Designing a minibinder for SEC13

A tryptophan, the bulkiest of side chains, sits on a strand at this site on the protein SEC13 homolog, near a serine-rich loop and the end of the chain. The binder is a helical miniprotein of 67 residues. Every structure and effect described here is computed rather than measured.

Target sequence: MGVNSVSWAPATSPGSIVSSAPGPGSVGNRRFVTGGSDNVLKIWSFDPASQSYKQEGEPLTGHTDWVRDVAWSPTVLQKSYIASASQDKTVRIWTSDPSSNGQWDSKVLNFDAPVWRVSWSLSGNVLAVSGADNKVSLWKENLRGEWECVKSIEE

Starting binder: PSEEEARRLLRRARRELRRFVRENDEEGFMDTLDSFIAEVRSRGFSPEERREFRAMAGRFLAQILDQ

Predicted starting complex, target first:
Amino acid sequence: MGVNSVSWAPATSPGSIVSSAPGPGSVGNRRFVTGGSDNVLKIWSFDPASQSYKQEGEPLTGHTDWVRDVAWSPTVLQKSYIASASQDKTVRIWTSDPSSNGQWDSKVLNFDAPVWRVSWSLSGNVLAVSGADNKVSLWKENLRGEWECVKSIEE
Amino acid sequence: PSEEEARRLLRRARRELRRFVRENDEEGFMDTLDSFIAEVRSRGFSPEERREFRAMAGRFLAQILDQ
């Protein structure tokens, strides 16, 4: 089963900070997400004891076909956001906060065709989505936590 | 159209669209993008080349919308 995409969490994201030196701005353990043909996302974090990356928690399930792309938001605020694009014609936006004990919730965006790419703006406020229909759509989260398409690029 | 022609168009588009991102000029970006979309369509680039072009444009537009 192949991995189709990998994306690193920002170095200052929640859960990535593990102080090995005194002072502000401690270097944290790195985390990344993978998505692939087993239809799941997996979170990986560095384990100092084994000097290797270990799967963190259970696989993130929901997609019913290949995960084609994943993107960890560069947002350094309270919540972590991951977007995933799937052959199942959906994007899932996965969120986790410090109080969730490593659990992830998802919201589903439905499309008319398989989705192949997701990409976050530099601040993490805008998600770009593209797929088999050669359309690109841009999404933002509103104050109620719902995602809305704010722009699209079509043929 | 050759792969060379597609690469030249993509480089030109990236340069021109990036300028509008730096200037935070959505209207100029969209006008210029529409011109490149028309050129891509008229030149008959492959589906993959068209997808790559649109993905790039989407990433730039996301930066404009991000402020």
């Amino acid at each position: 089963m192949g991995v189709n995409s990998v994306s690193w969490a920002p170095a200052t994201s929640p859960g990535s900070i593990v102080s090995s030196a005194p002072g502000p701005g401690s270097v944290g353990n790195r985390r990344f997400v993978t998505g692939g043909s087993d239809n799941v996302l997996k979170i990986w974090s560095f384990d100092p004891a084994s000097q290797s990356y270990k799967q963190e928690g259970e696989p993130l399930t929901g997609h019913t076909d290949w995960v084609r792309d994943v993107a960890w938001s560069p947002t350094v605020l309270q919540k972590s956001y991951i977007a995933s694009a799937s052959q199942d014609k959906t994007v899932r936006i996965w969120t986790s906060d410090p109080s969730s004990n490593g659990q992830w919730d998802s919201k589903v965006l439905n499309f008319d065709a398989p989705v192949w790419r997701v990409s976050w703006s530099l601040s993490g406020n805008v998600l770009a989505v593209s797929g088999a229909d050669n359309k690109v759509s841009l999404w933002k989260e509103n104050l109620r936590g719902e995602w809305e398409c704010v722009k699209s690029i079509e043929e | 159209p050759s792969e060379e022609e597609a690469r030249r168009l993509l480089r030109r588009a990236r340069r021109e669209l990036r300028r509008f991102v730096r200037e935070n000029d959505e209207e100029g970006f969209m006008d210029t993008l529409d011109s490149f979309i028309a050129e891509v369509r008229s030149r008959g680039f492959s589906p993959e080349e068209r997808r790559e072009f649109r993905a790039m444009a989407g990433r730039f537009l996301a930066q404009i919308l991000d402020q």

Each mutant is compared with the parent, the best design so far. Residues numbered up to 67 are the binder's, and all higher numbers here are the target's.

1. Problem: Asp66, on binder helix 3, hydrogen bonds to the target's loop residues Ser121, Ser123 and Asn125. What does D66E do? Solution: Predicted binding is unchanged, and the parent stays. Glu66 loses Asn125 but holds both serines, so the loop seems to accept a longer carboxylate.

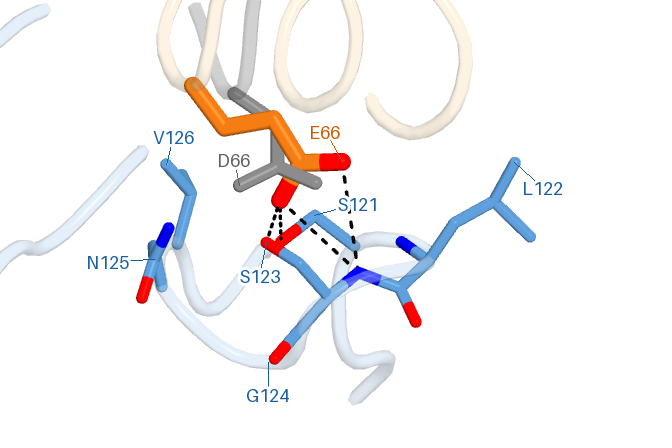
D66E beside target Ser121, Ser123 and Asn125, with the old side chain gray, the new one orange and the target's residues blue. Only one of the repeated predictions is pictured each time, with dashes for its possible hydrogen bonds; the text follows the consensus of the predictions, so the two can differ.

2. Problem: Gln63, on helix 3, rests against target Leu122 and hydrogen bonds to its backbone. How does Q63E fare? Solution: It ranks level with the parent and is not kept. Glu63, similar in shape, preserves both interactions and also touches Ser121.

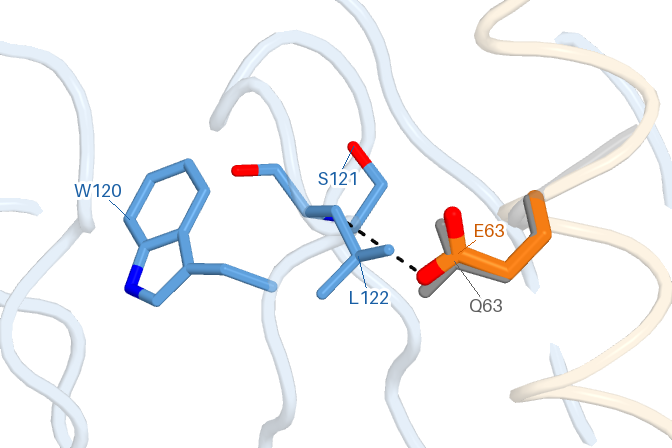
Q63E with target Ser121 and Leu122.

3. Problem: What if Q63W puts an aromatic ring in place of that glutamine beside Leu122? Solution: The mutant is predicted to bind worse. Trp63 meets Ser121 but loses Leu122 altogether, probably because the ring fits the loop less well than a slim polar chain.

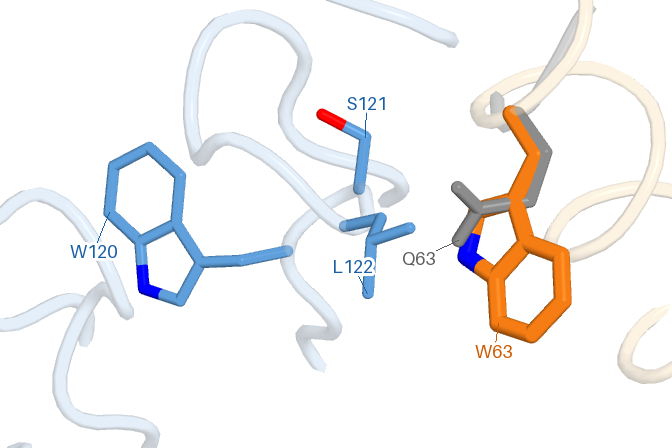
Q63W with target Trp120, Ser121 and Leu122.

4. Problem: How does D66Y affect the aspartate's hold on the serine loop? Solution: By the model, this mutant is far less likely to bind, and it has no reliable pose. A bulky phenol is presumably a poor substitute for a compact carboxylate among hydrogen bond donors.

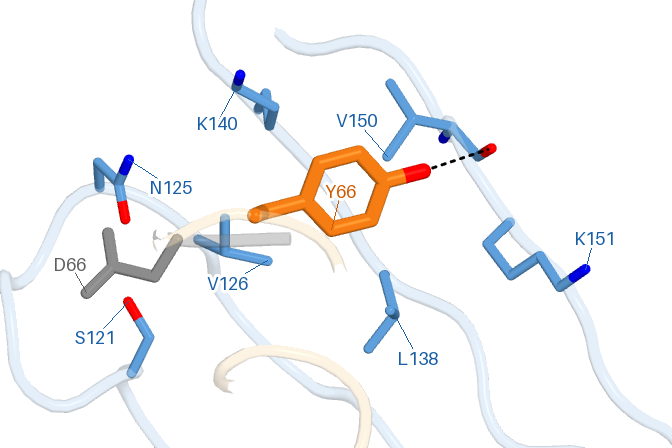
D66Y with target Ser121, Asn125 and Val126.

5. Problem: Ala62, on helix 3, lies against target Val126, and Gln63 bonds to Leu122. What comes of A62S+Q63R? Solution: The pair ranks far worse, and the model cannot place it with confidence. A hydroxyl against valine or a long cation at the loop could be responsible, but the two are not separated.

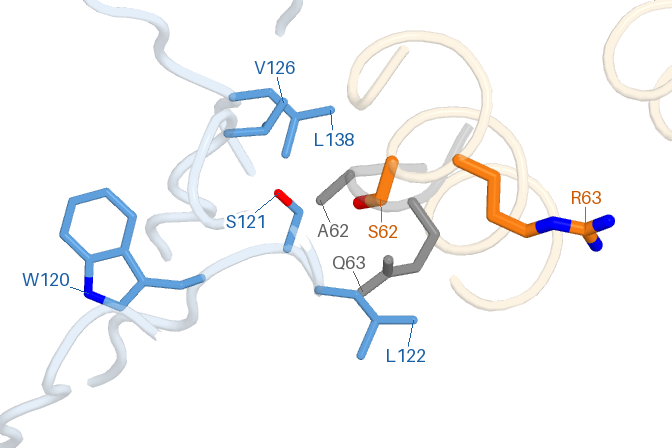
A62S+Q63R with target Ser121, Leu122 and Val126.

6. Problem: Arg59, on helix 3, leans on target Ser119. Does R59L matter? Solution: The ranking holds steady, and the parent stays. Leu59 only grazes Ser119, while Met30, Arg51 and Gln63 each lose an interaction, suggesting that none of these is essential.

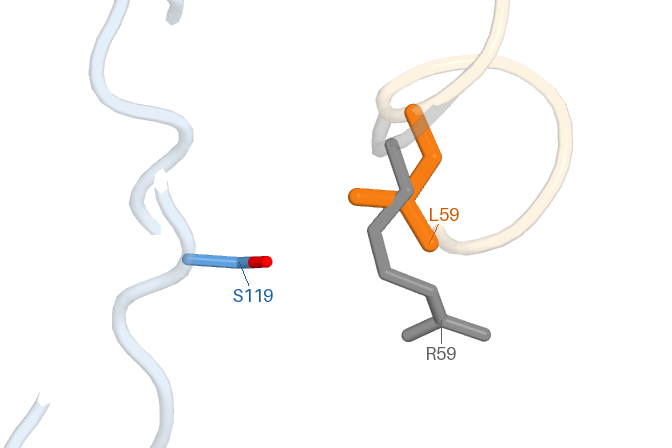
R59L with target Ser119.

7. Problem: What happens when D66I replaces the aspartate bonded to Ser121, Ser123 and Asn125? Solution: Predicted binding is far worse, with no dependable pose. Isoleucine's side chain cannot hydrogen bond, and of the residues tried here, only the acids appear to suit the loop.

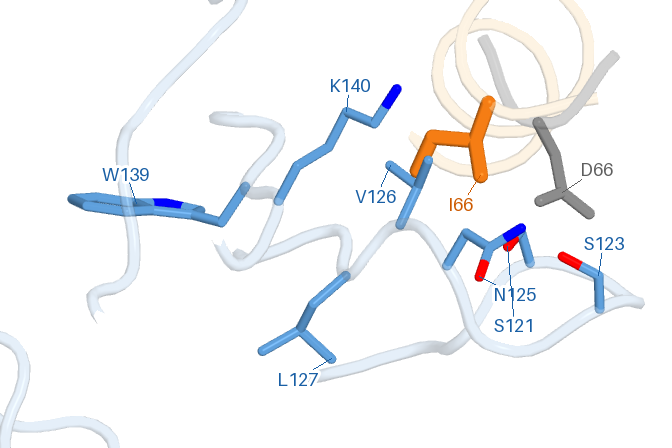
D66I laid onto the parent's pose, with target Ser121, Ser123 and Asn125.

8. Problem: Ile37, on helix 2, just brushes target Ile153 and Glu154. What does I37R bring? Solution: The mutant is predicted to bind better and becomes the parent. Arg37 lies along Ile153 and hydrogen bonds to the Glu154 backbone, so its reach plausibly helps secure the target's acidic end. Binder Ala55 gains contact with Arg117 and Ala62 with Ser121, while Glu26 loses its salt bridge to Lys151 and Leu33 slips from Ile153.

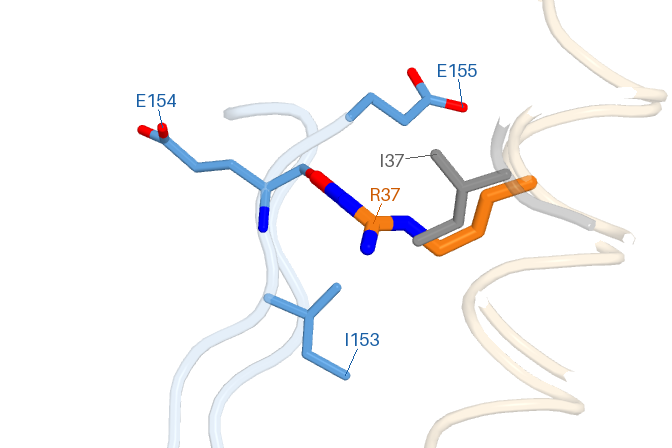
I37R with target Ile153, Glu154 and Glu155.

9. Problem: Glu26, on helix 2, now has no steady partner, while Leu61, on helix 3, nestles against target Leu138, Lys151 and Ile153. How does E26Q+L61V rank? Solution: It ranks far worse, and its placement is uncertain. Valine may be too short for this hydrophobic patch, though neither mutation is tested alone.

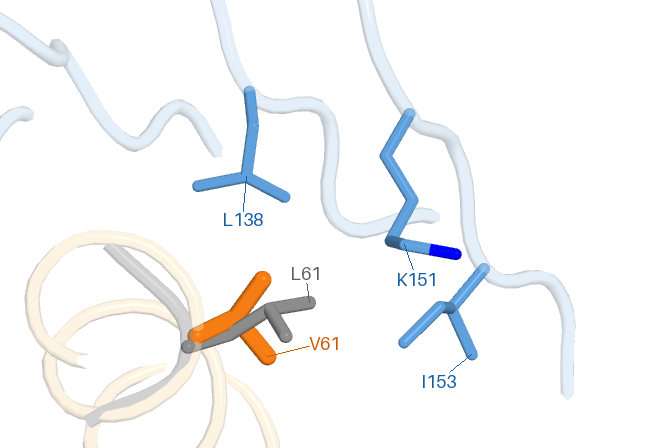
L61V laid onto the parent's pose, with target Leu138, Lys151 and Ile153.

10. Problem: Arg54, on helix 3, bonds to the target's Gly131 backbone, touches Asn134 and Val136, and forms a salt bridge with Glu155. What is the effect of R54L? Solution: The model finds it about as likely to bind, so the parent stays. Leu54 gives up the polar bonds but still meets Asn134 and Glu155, hinting that packing can suffice.

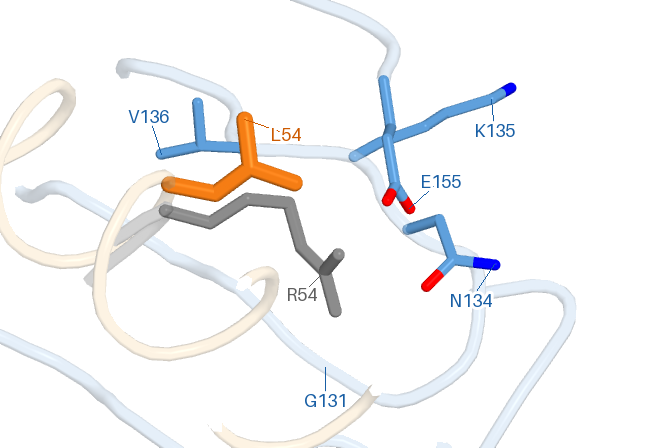
R54L with target Gly131, Asn134, Val136 and Glu155.

11. Problem: Arg59 touches Ser119 and sits near the like charge of target Arg117. What does R59T change? Solution: The ranking stays about the same, and the mutation is not kept. Thr59 removes the charge and hydrogen bonds to Ser119, but Arg54 loses its Gly131 bond. Position 59 looks tolerant.

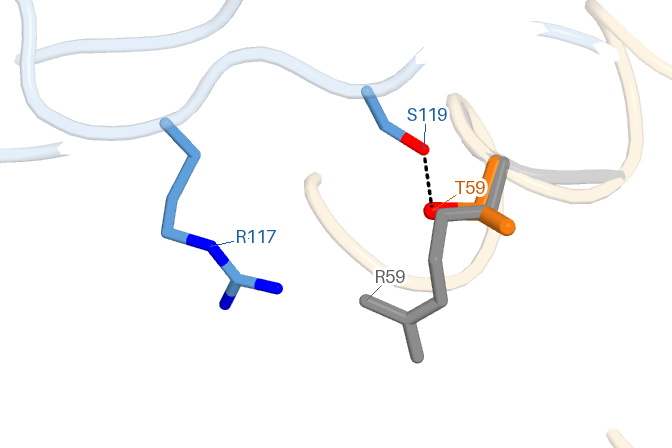
R59T with target Arg117 and Ser119.

12. Problem: Arg37 holds Ile153 and Glu154, and Leu61 covers the patch around Leu138. What follows from R37Y+L61E? Solution: The mutant is far less likely to bind, by the model, and adopts a different pose. Glu61 bonds to Ser121 and Ser123, while Tyr37 reaches target Leu77, Ser123 and Asn125. A charge probably sits badly on the hydrophobic patch, although the tyrosine may contribute.

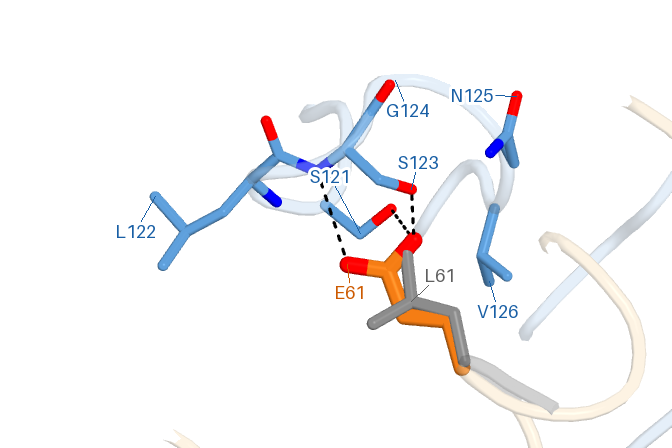
L61E with target Ser121, Ser123 and Val126, the old binder laid onto the new pose.

13. Problem: Ala62 sits against target Ser121 and Val126. How does A62K fare? Solution: It ranks far worse, and no trustworthy pose emerges. A long, charged lysine likely has no room where a methyl group fits.

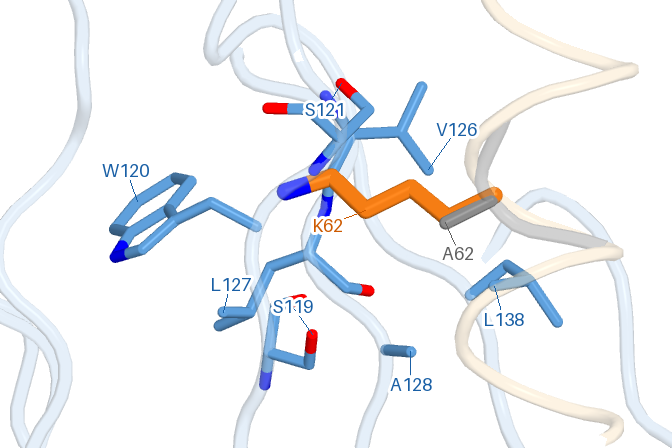
A62K laid onto the parent's pose, with target Ser121, Val126 and Ala128.

14. Problem: Leu33, on helix 2, now only skims target Ile153. What does L33T do? Solution: Predicted binding holds level, and the parent stays. Thr33 is just as marginal, and the Glu26 salt bridge returns amid other shifts, with no net benefit.

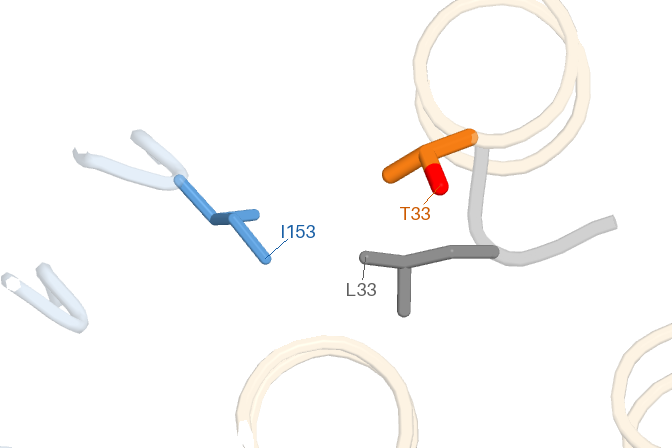
L33T with target Ile153.

15. Problem: Arg51, on helix 3, makes only glancing contact with target Trp116. What about R51Q? Solution: This mutant is more likely to bind, by the model, and takes over as parent. Gln51 settles against the tryptophan and hydrogen bonds to Ser130. A shorter, neutral amide seems to suit this spot, which adjoins the positive Arg117.

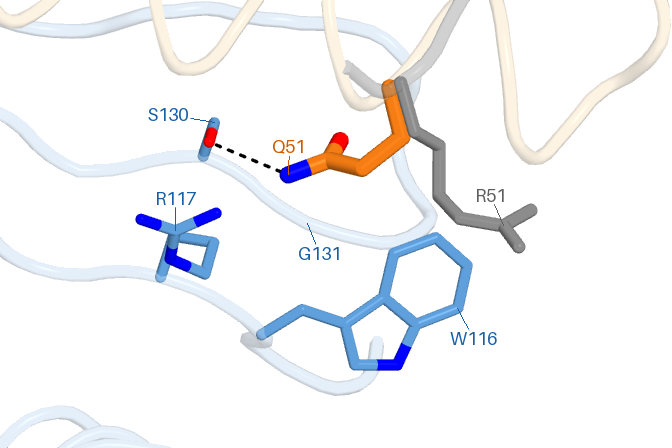
R51Q with target Trp116, Arg117 and Ser130.

16. Problem: Gly58, on helix 3, lightly contacts target Ala128, Val136 and Leu138. What does G58A, one added methyl, do? Solution: It is predicted to bind far worse. Ala58 presses on Val136. Alanine usually favors helices, so the likely cause is that even a methyl holds the helix off the target's strands.

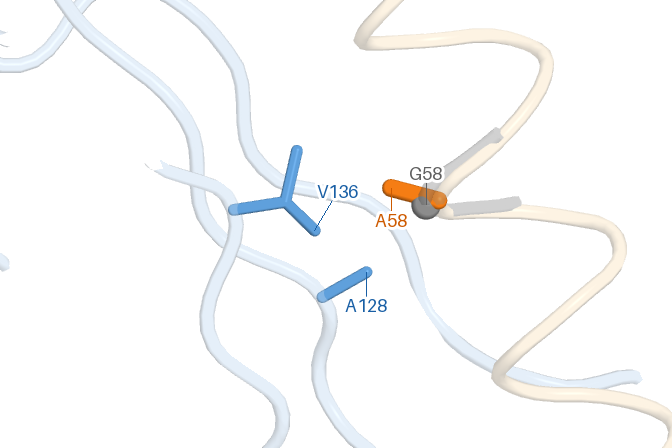
G58A with target Ala128 and Val136.

17. Problem: Arg37 contacts Ile153 and Glu154, and Ala62 contacts Ser121 and Val126. How does R37K+A62T compare? Solution: The pair ranks worse. Lys37 keeps the backbone bond but trades Ile153 for Glu155, and Thr62 also reaches Ala128. Binder Leu61 and Leu65 lose Lys151, and Gln63 loses its Leu122 bond. Extra bulk at 62 may shift the helix, though the lysine could share the blame.

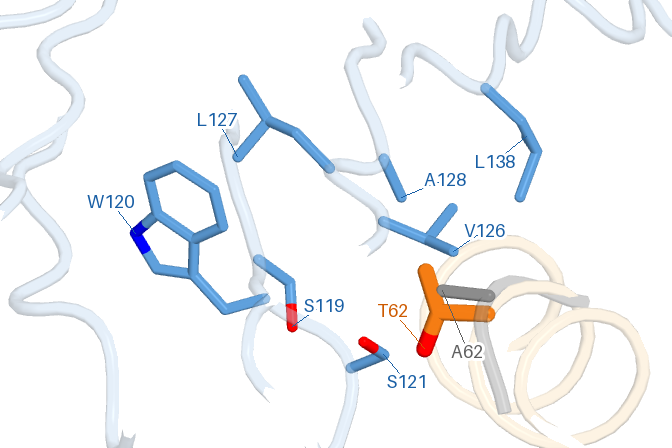
A62T with target Ser121, Val126 and Ala128.

18. Problem: Arg37 bonds to the Glu154 backbone, and Leu65, on helix 3, lies on target Leu138 and Lys151. What results from R37I+L65I? Solution: The mutant ranks better and becomes the parent. Ile65 keeps the same partners, and the restored Ile37 touches Glu155. On helix 2, Leu33 regains Ile153, Val40 meets Glu155 and Arg41 takes over the Glu154 bond, while Asp66 loses its bond to the Ser123 backbone. The binder may be seated more snugly, but neither mutation can be credited alone.

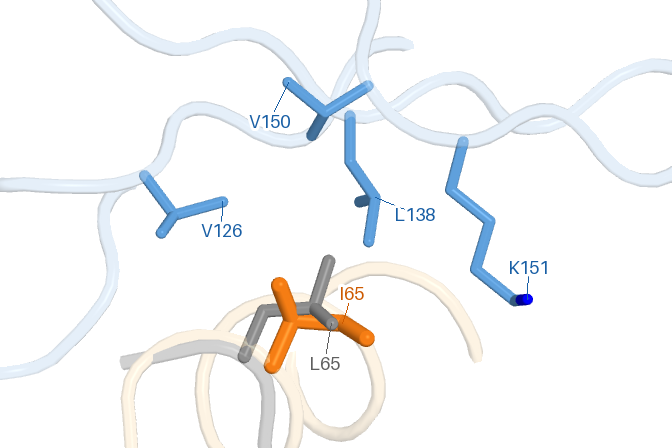
L65I with target Val126, Leu138 and Lys151.

19. Problem: Arg54 now bonds to Gly131, Asn134 and Glu155 and touches Val136. What does R54V do? Solution: Predicted binding is far worse. Val54 contacts Asn134 and Val136 but not Glu155, and Leu33, Val40 and Arg41 lose their grip on the target's end. Leucine reached Glu155 and was tolerated in an earlier parent, so length and shape may matter more than charge.

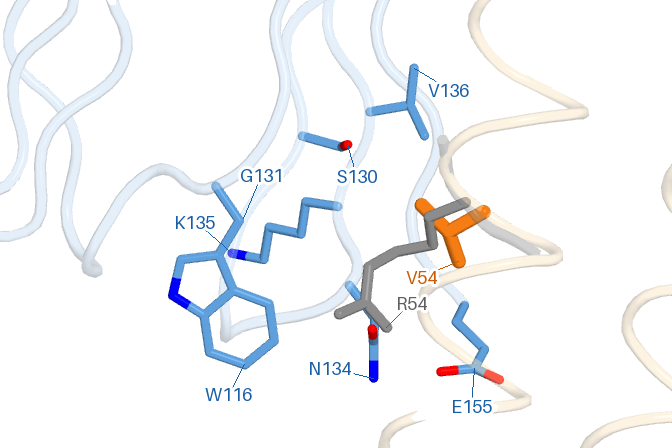
R54V with target Asn134, Val136 and Glu155.

The best design is mutant 18, which carries R51Q+L65I relative to the start, position 37 having returned to isoleucine. It is predicted to bind far better than the starting binder, with a confidently modelled interface.

Final binder: PSEEEARRLLRRARRELRRFVRENDEEGFMDTLDSFIAEVRSRGFSPEERQEFRAMAGRFLAQIIDQ

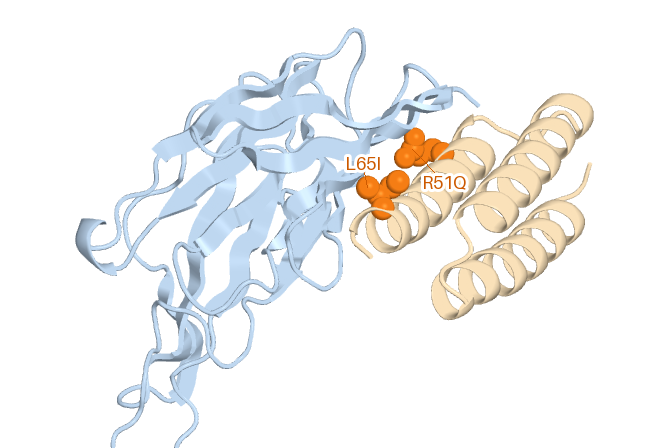
The final complex, with the target pale blue, the binder pale orange and the side chains that differ from the start as orange spheres.

The predictions favor a binder whose helix 3 lies close against the target's strands, with glycine at 58 and alanine at 62. The patch around target Leu138 and Ile153 appears to want leucine at 61 and isoleucine or leucine at 65, though the evidence comes from paired mutations. The serine loop prefers an acid at 66 and glutamine or glutamate at 63. Glutamine suits 51, beside Trp116 and Ser130, and 54 seems to need enough length to reach Glu155. On helix 2, an arginine at 37 or 41 bonds to the Glu154 backbone in each improved design, while 33 and 59 tolerate the changes tried. The predictions argue against added bulk at 58 or 62, tryptophan at 63, tyrosine or isoleucine at 66, valine at 54, and probably a short or charged side chain at 61.